Mutating a minibinder against a DUF177 domain-containing protein

The target was a DUF177 domain-containing protein from the FCB group of bacteria.

Target sequence: MELDPVRMVLDLKTLHRGVNTGSFTVPMKEVAWDIEDVLPASGKGILELTVDLEDGAVICAGILHADFTTPCARCLEPTRFQVVEEIFREFALTPGTSGEEREMVPDTGLLDLMEAVREAVILSVPVKPLCSSDCPGIDYI

Starting minibinder: DRRVEELERRFYEIKAQEEAGKRNPEPFLEEVYELGEELADEMRALIRELRGRREVRRLQRFLTDLLPFLMELHKRIVAVRRAQ

Backbone model:
């Protein structure tokens, strides 16, 4: 199983039927982020990925491990937070009959996991990050 | 899912309250911030419950907009308190 970490793309051709597993180093600084002020704290993350290739679907499940910074809510100094968050995506190999539409495997066979990675980060961002519980904040000069 | 639609409605209500509060004192800003924090927590919980479903992607987009908005709103609240 091979994952392109820059594009976060999984090639269906590298899967064998049944369960495929892998642990991938993700160059977090090279992955595009559109959340302002939430920045990778180190250049590397880890994606532990399990992909189950079934007759009608490809099921992707995994855990993203990464470190980020965001400005402290009181003093604006960079504050670290850890991402340890599950990802999940299902790609249909055959069209659904009725009801809800599922994401289909593209004709290229390239399964895009970028939005799953971005979702994991978004779920982990603290709403009120503090560098310490007793941060004094910014004083007037 | 009706829960997705409800959270979307609350997102737009919070944005409307913030616009109305730009001319108002700190209590309006604090109320909007508290509603936004609650909304963010509920969006995260629902995204985790429904992960992998297409409808969750709308919540992901809204959360991506809501978090920077709350961070900026908090800075405005701190600035108003220090001016008093």
């Amino acid at each position: 199983m091979e994952l392109d970490p820059v594009r976060m793309v999984l090639d269906l051709k590298t899967l064998h039927r049944g369960v495929n597993t892998g642990s991938f180093t993700v160059p977090m600084k090279e992955v595009a982020w559109d959340i302002e002020d939430v920045l990778p704290a180190s250049g590397k993350g880890i994606l532990e990925l399990t992909v189950d290739l079934e007759d009608g679907a490809v099921i992707c499940a995994g855990i993203l491990h990464a470190d980020f910074t965001t400005p402290c809510a009181r003093c604006l100094e960079p504050t670290r937070f850890q991402v340890v968050e599950e990802i999940f995506r299902e790609f249909a190999l055959t069209p659904g009959t009725s009801g809800e539409e599922r994401e289909m495997v593209p004709d290229t066979g390239l399964l895009d996991l970028m939005e799953a990675v971005r979702e994991a980060v978004i779920l982990s961002v603290p709403v009120k990050p503090l560098c310490s519980s007793d941060c004094p904040g910014i004083d007037y000069i | 899912d009706r829960r997705v639609e409800e959270l979307e409605r609350r997102f737009y209500e919070i944005k409307a309250q913030e616009e109305a509060g730009k001319r108002n004192p700190e209590p309006f800003l604090e109320e909007v911030y508290e509603l936004g924090e609650e909304l963010a927590d509920e969006m995260r919980a629902l995204i985790r419950e429904l992960r992998g479903r297409r409808e969750v992607r709308r919540l992901q987009r809204f959360l991506t907009d809501l978090l920077p908005f709350l961070m900026e709103l908090h800075k405005r609240i701190v600035a108003v308190r220090r001016a008093q």

All structures and binding changes described here were predicted by computer, and none was measured in the lab.

Trial 1. In a word, the prediction for H74M against the starting design was better, and by a wide margin. On the binder's third helix, H74 had rested against the target's A73, whereas methionine reached P71 as well. A flexible, nonpolar side chain probably suited this small hydrophobic patch better than a polar ring. The binder's Y33, R44 and R54 also gained hydrogen bonds to the target backbone. The mutant became the current lead.

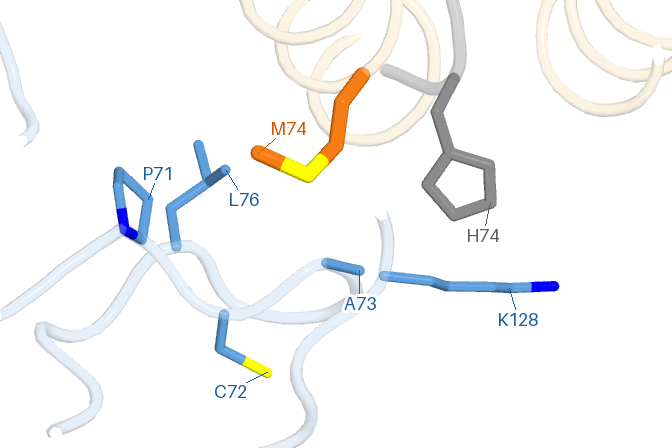
H74M near the target's P71, A73 and L76, with the old side chain gray, the new one orange and target residues blue. The close-ups each come from a single predicted structure, whose polar contacts are dashed; some don't hold up in repeat predictions, and the text doesn't count them.

Trial 2. After P68V and M71I, the binder showed a predicted gain in affinity over the current lead. Both lay on helix 3. Valine kept proline's contact with the target's I35, while isoleucine kept methionine's contact with P71 and added D37. Removing a proline may have steadied the helix, though neither mutation was tried alone. On helix 2, the binder's E30 gained a salt bridge to the target's K128, and Y33 moved its hydrogen bond from the backbone of the target's V127 to that of A73. Both mutations were carried forward.

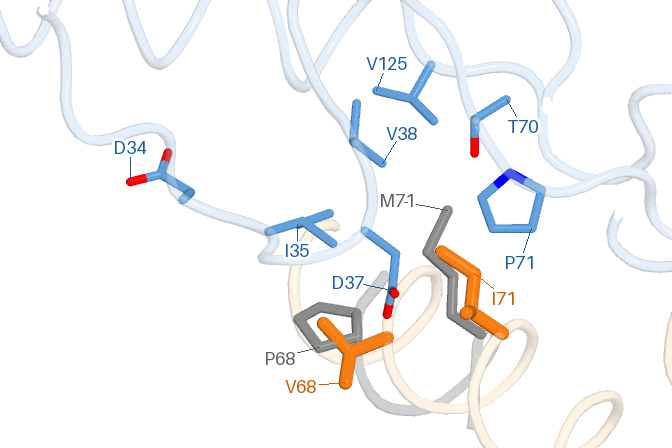
P68V and M71I near the target's I35, D37 and P71.

Trial 3. The takeaway for V32I was that predicted binding improved. Neither valine nor isoleucine at this helix 2 position made a lasting contact with the target, so the contacts did not explain the gain. The extra carbon may have improved packing within the binder. V32I joined the current lead.

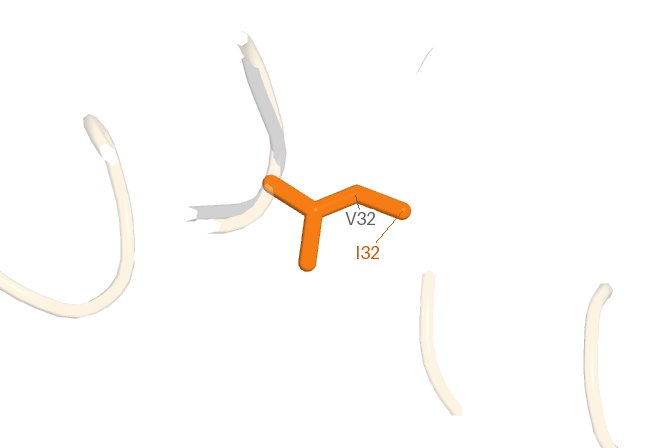
V32I, with no target residue near enough to be drawn.

Trial 4. For I71Y, modelled binding deteriorated sharply relative to the current lead. Isoleucine had sat against the target's D37 and P71. Tyrosine touched V38, P71 and V125 and hydrogen-bonded to T70 and the backbone of P126, but the binder's Y33 lost its hold on the target's A73. The ring may have been too bulky for a site that accepted methionine and isoleucine, shifting the binder despite the new contacts. I71 stayed.

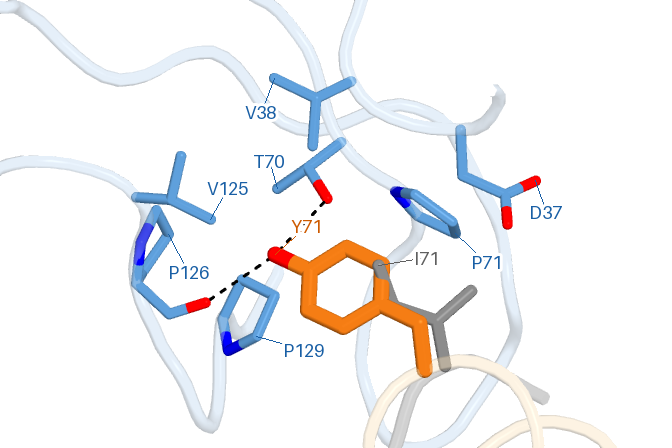
I71Y among the target's V38, T70, P71, V125 and P126.

Trial 5. Summed up briefly, M74Q with R76I was predicted to be much worse than the current lead. M74 had lain across the target's A73, R74 and L76, while glutamine contacted only A73, adding a hydrogen bond to its backbone. Position 76, also on helix 3, had no stable target contact with either side chain. Lost nonpolar coverage at 74 was a plausible cause, but R76I could have contributed. Neither was kept.

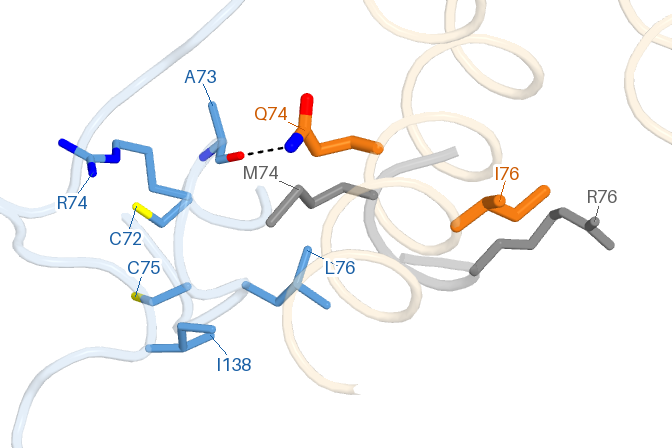
M74Q and R76I, with the target's A73, R74 and L76.

Trial 6. With L67K, the binder showed a large loss in computed affinity relative to the current lead. This helix 3 leucine had nestled among the target's I35, V125 and V127. Lysine retained only V125, hydrogen-bonding to its backbone. That bond probably could not repay the cost of placing a charge among hydrophobic side chains. L67 was retained.

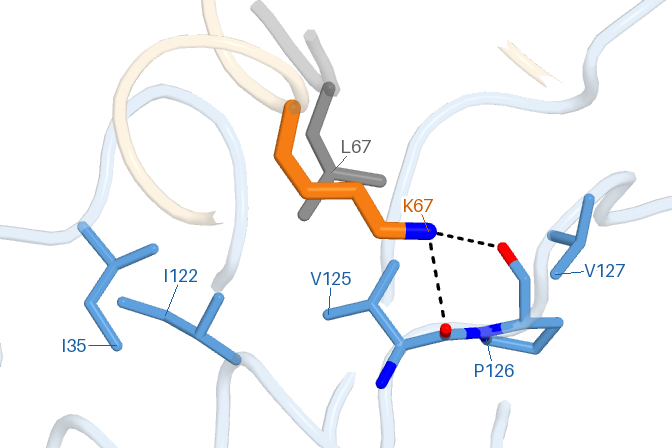
L67K beside the target's I35, V125 and V127.

Trial 7. The takeaway for E26Q with R82Q was that predicted binding weakened. On helix 2, E26 had only grazed the target's I138, and glutamine made no consistent contact. Near the end of helix 3, R82 had leaned on the target's I141, while glutamine met I138 instead. The binder's E30 and Y33 also lost their links to the target's K128 and A73. Either neutralized charge could have been responsible, and the current lead stood.

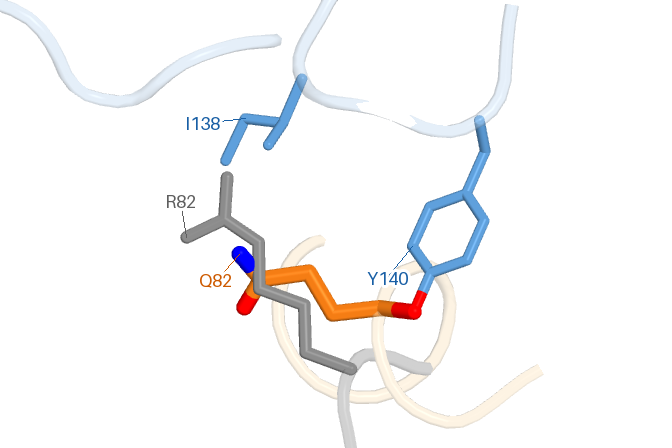
R82Q near the target's I138 and Y140, with the old binder overlaid on the new pose.

Trial 8. For E37V, modelled binding declined against the current lead. On helix 2, both glutamate and valine touched the target's V127 and K128, so the local contacts revealed little. Valine removed a negative charge beside that lysine and is a poorer helix former, either of which may have mattered. The salt bridge to the target's K128 also passed from the binder's E30 to E34. E37 stayed.

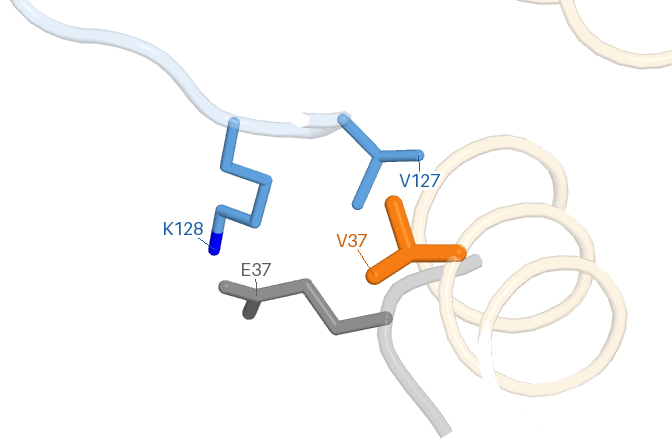
E37V beside the target's V127 and K128.

Trial 9. The short verdict on Q60Y with M74K was far worse predicted binding. Early in helix 3, tyrosine kept glutamine's contact with the target's E119 and added L123. Lysine at 74 touched the target's A73 and L76 and hydrogen-bonded to the A73 backbone, but lost R74. With histidine and glutamine also present in lower-ranked designs, position 74 seemed to prefer a nonpolar side chain, although Q60Y could not be cleared of blame. Both were discarded.

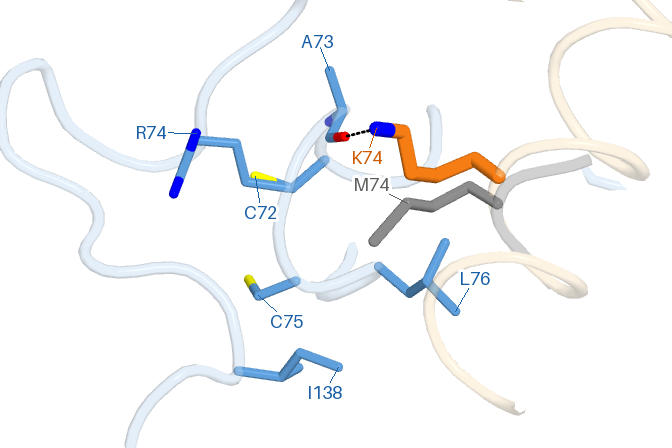
M74K near the target's A73, R74 and L76.

Trial 10. After L63W and T64P, predicted affinity fell far below that of the current lead. L63 had covered I122 and L123 on a target helix, whereas tryptophan contacted only I122, with a hydrogen bond to its backbone. Position 64 exchanged the target's I35 for I122. A bulky ring may have fitted poorly, and proline may have distorted helix 3 because it cannot donate a backbone hydrogen bond. The two effects could not be separated, and neither mutation was kept.

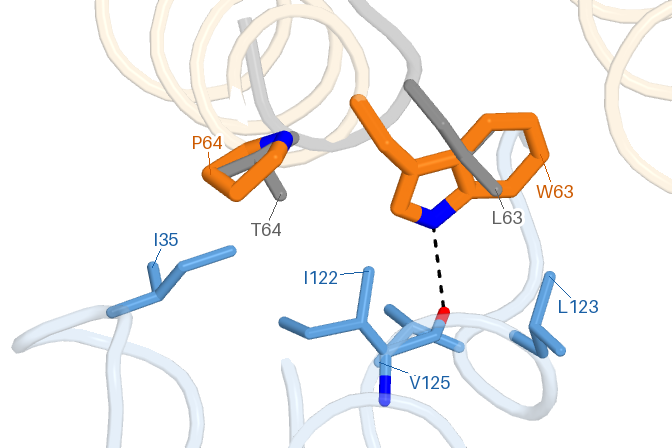
L63W and T64P near the target's I35, I122 and L123.

Trial 11. The takeaway for Y33H was that computed binding deteriorated. From helix 2, tyrosine had pressed against the target's A73 and K128 and hydrogen-bonded to the A73 backbone. Histidine merely brushed V127, and the salt bridge from the binder's E30 disappeared too. The smaller ring probably lacked the reach that tyrosine and its hydroxyl provided. Y33 remained.

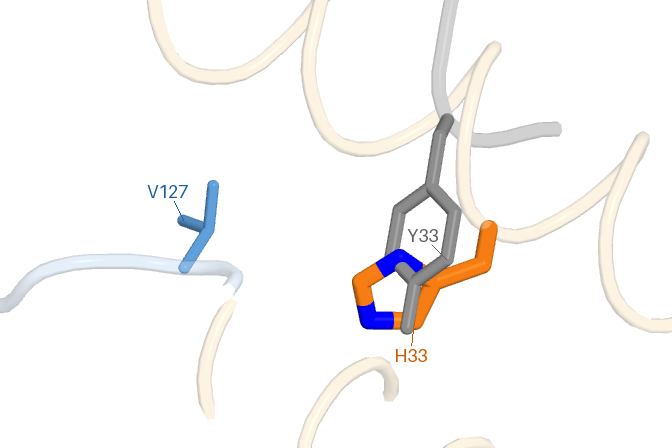
Y33H near the target's V127, with the old binder overlaid on the new pose.

Trial 12. For V78A with R81K, predicted binding slipped relative to the current lead. Late in helix 3, V78 had touched the target's L76 and I141, but alanine reached only L76. R81 had lain against the target's I138 and formed a salt bridge with D139, while lysine only skimmed I138 and Y140. Both shorter side chains gave up contacts, so either could explain the decline. Neither was carried forward.

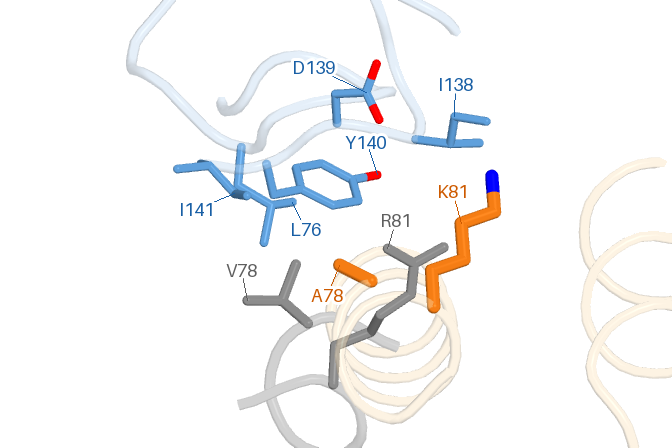
V78A and R81K near the target's L76, I138, D139 and I141.

Trial 13. In a word, L63Q was predicted to be worse than the current lead. Glutamine kept leucine's contact with the target's I122 but lost L123, as tryptophan had. The binder's E30 and Y33 again let go of the target's K128 and A73. This hydrophobic face of the target helix seemed to favor a medium-sized aliphatic partner, and L63 stayed.

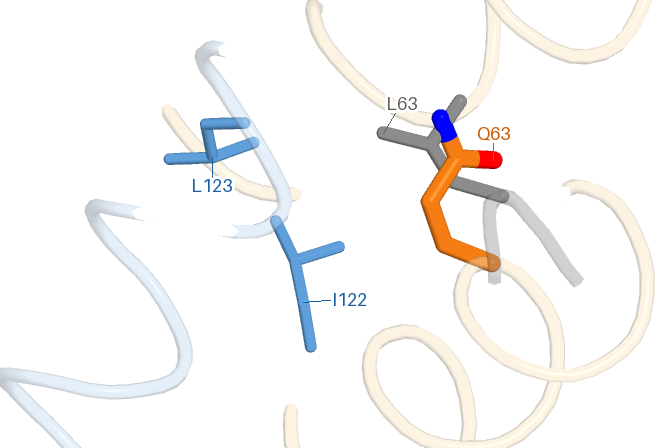
L63Q beside the target's I122 and L123.

Trial 14. With R48I, the binder's predicted affinity was about level with that of the current lead. Arginine on helix 2 had formed a salt bridge with E85 on a target strand, whereas isoleucine made only glancing contact with L123. The bridge apparently added little, as is common for ion pairs exposed to water. With no clear gain, R48 was retained.

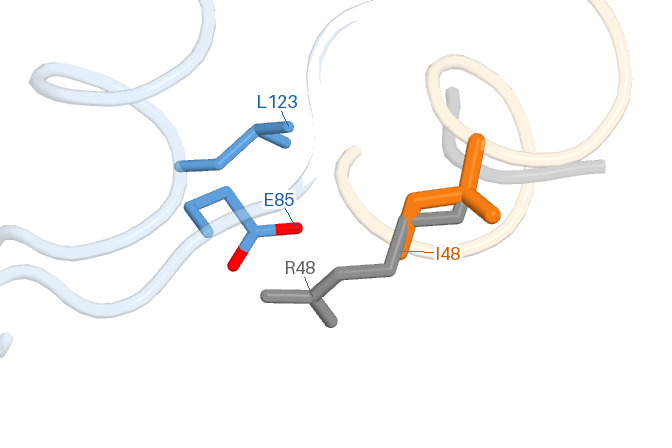
R48I near the target's E85 and L123.

Trial 15. The takeaway for G36H was that modelled binding deteriorated greatly. Glycine on helix 2 had scarcely met the target's V127, while histidine lay against it and hydrogen-bonded to its backbone. However, the binder's E30, Y33 and T64 lost interactions with the target's K128, A73 and I35, respectively. Glycine probably left room for the target loop to approach, and the ring crowded that space. G36 stayed.

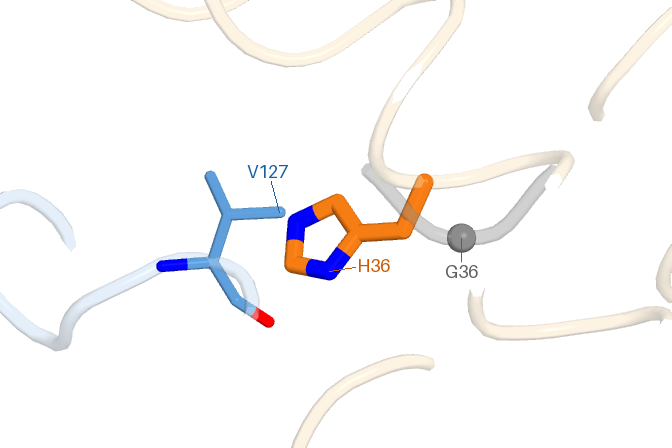
G36H beside the target's V127.

Trial 16. For R51K with R82E, predicted binding fell relative to the current lead. In the loop between helices 2 and 3, R51 had touched the target's E86 and F88 and formed a salt bridge with E86. Lysine kept F88 but traded the bridge for a hydrogen bond to the E86 backbone. Glutamate at 82 moved from the target's I141 to I138, as glutamine had. Losing either arginine may have been costly, and both were retained.

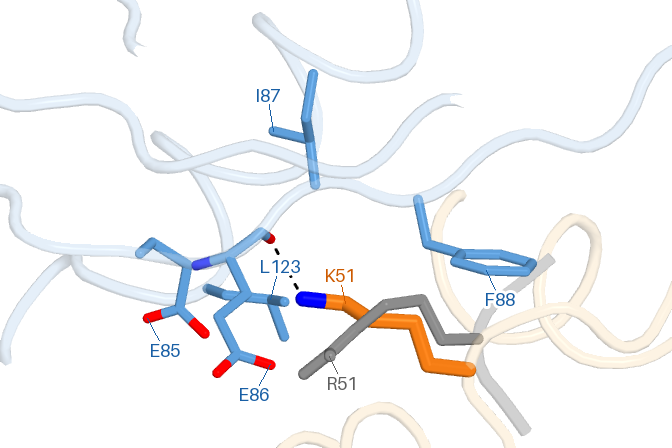
R51K near the target's E86 and F88.

Trial 17. Put in a word, the prediction for K75V was worse. On helix 3, lysine had both touched the target's L76 and formed a salt bridge with D37, while valine kept only L76. Lysine probably suited this spot because its carbon chain could meet the leucine while its charged tip reached the aspartate. K75 stayed.

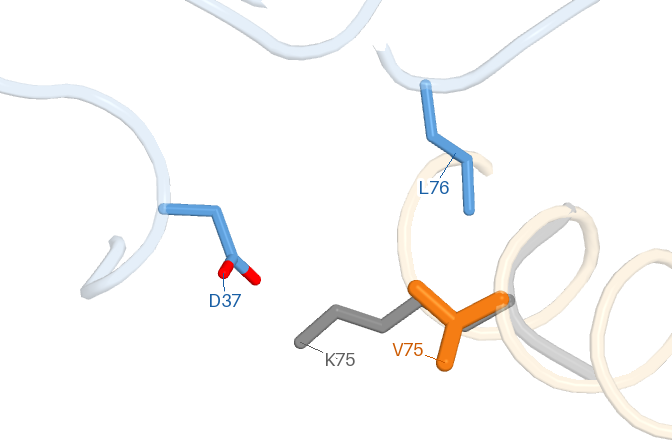
K75V near the target's D37 and L76.

The best design overall was the one from trial 3, carrying V32I, P68V, M71I and H74M. It was predicted to bind far better than the starting design, and its interface was modelled with confidence.

Final sequence: DRRVEELERRFYEIKAQEEAGKRNPEPFLEEIYELGEELADEMRALIRELRGRREVRRLQRFLTDLLVFLIELMKRIVAVRRAQ

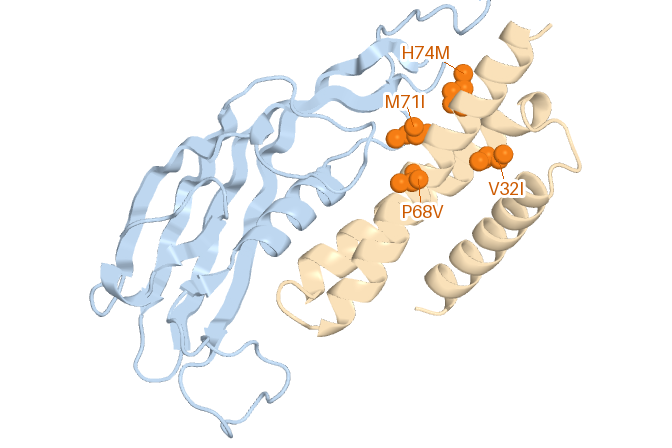
The whole final complex, with the target pale blue, the binder pale orange and side chains that differ from the start as orange spheres.

For this target, the predictions favored a row of medium-sized nonpolar side chains along the binder's third helix. L63 met the target's I122 and L123, L67 met I35, V125 and V127, V68 met I35, I71 met P71, and M74 covered A73, R74 and L76. On helix 2, they favored tyrosine at 33 to reach the target's A73 backbone, glycine at 36 to leave room for V127, glutamate at 37 beside K128, and isoleucine at 32 away from the interface.

Among the charged positions, the predictions favored K75 opposite the target's D37, while R48 was replaceable. The binder's R51, R81 and R82, along with V78, also appeared worth keeping, though each was changed only as part of a pair.

The predictions argued against polar or charged side chains at 63 and 67, and probably 74, against rings at 36 and 71, and, less certainly, against proline within helix 3. New hydrogen bonds repeatedly failed to rescue such mutations, so a snug nonpolar fit appeared to matter more than added contacts.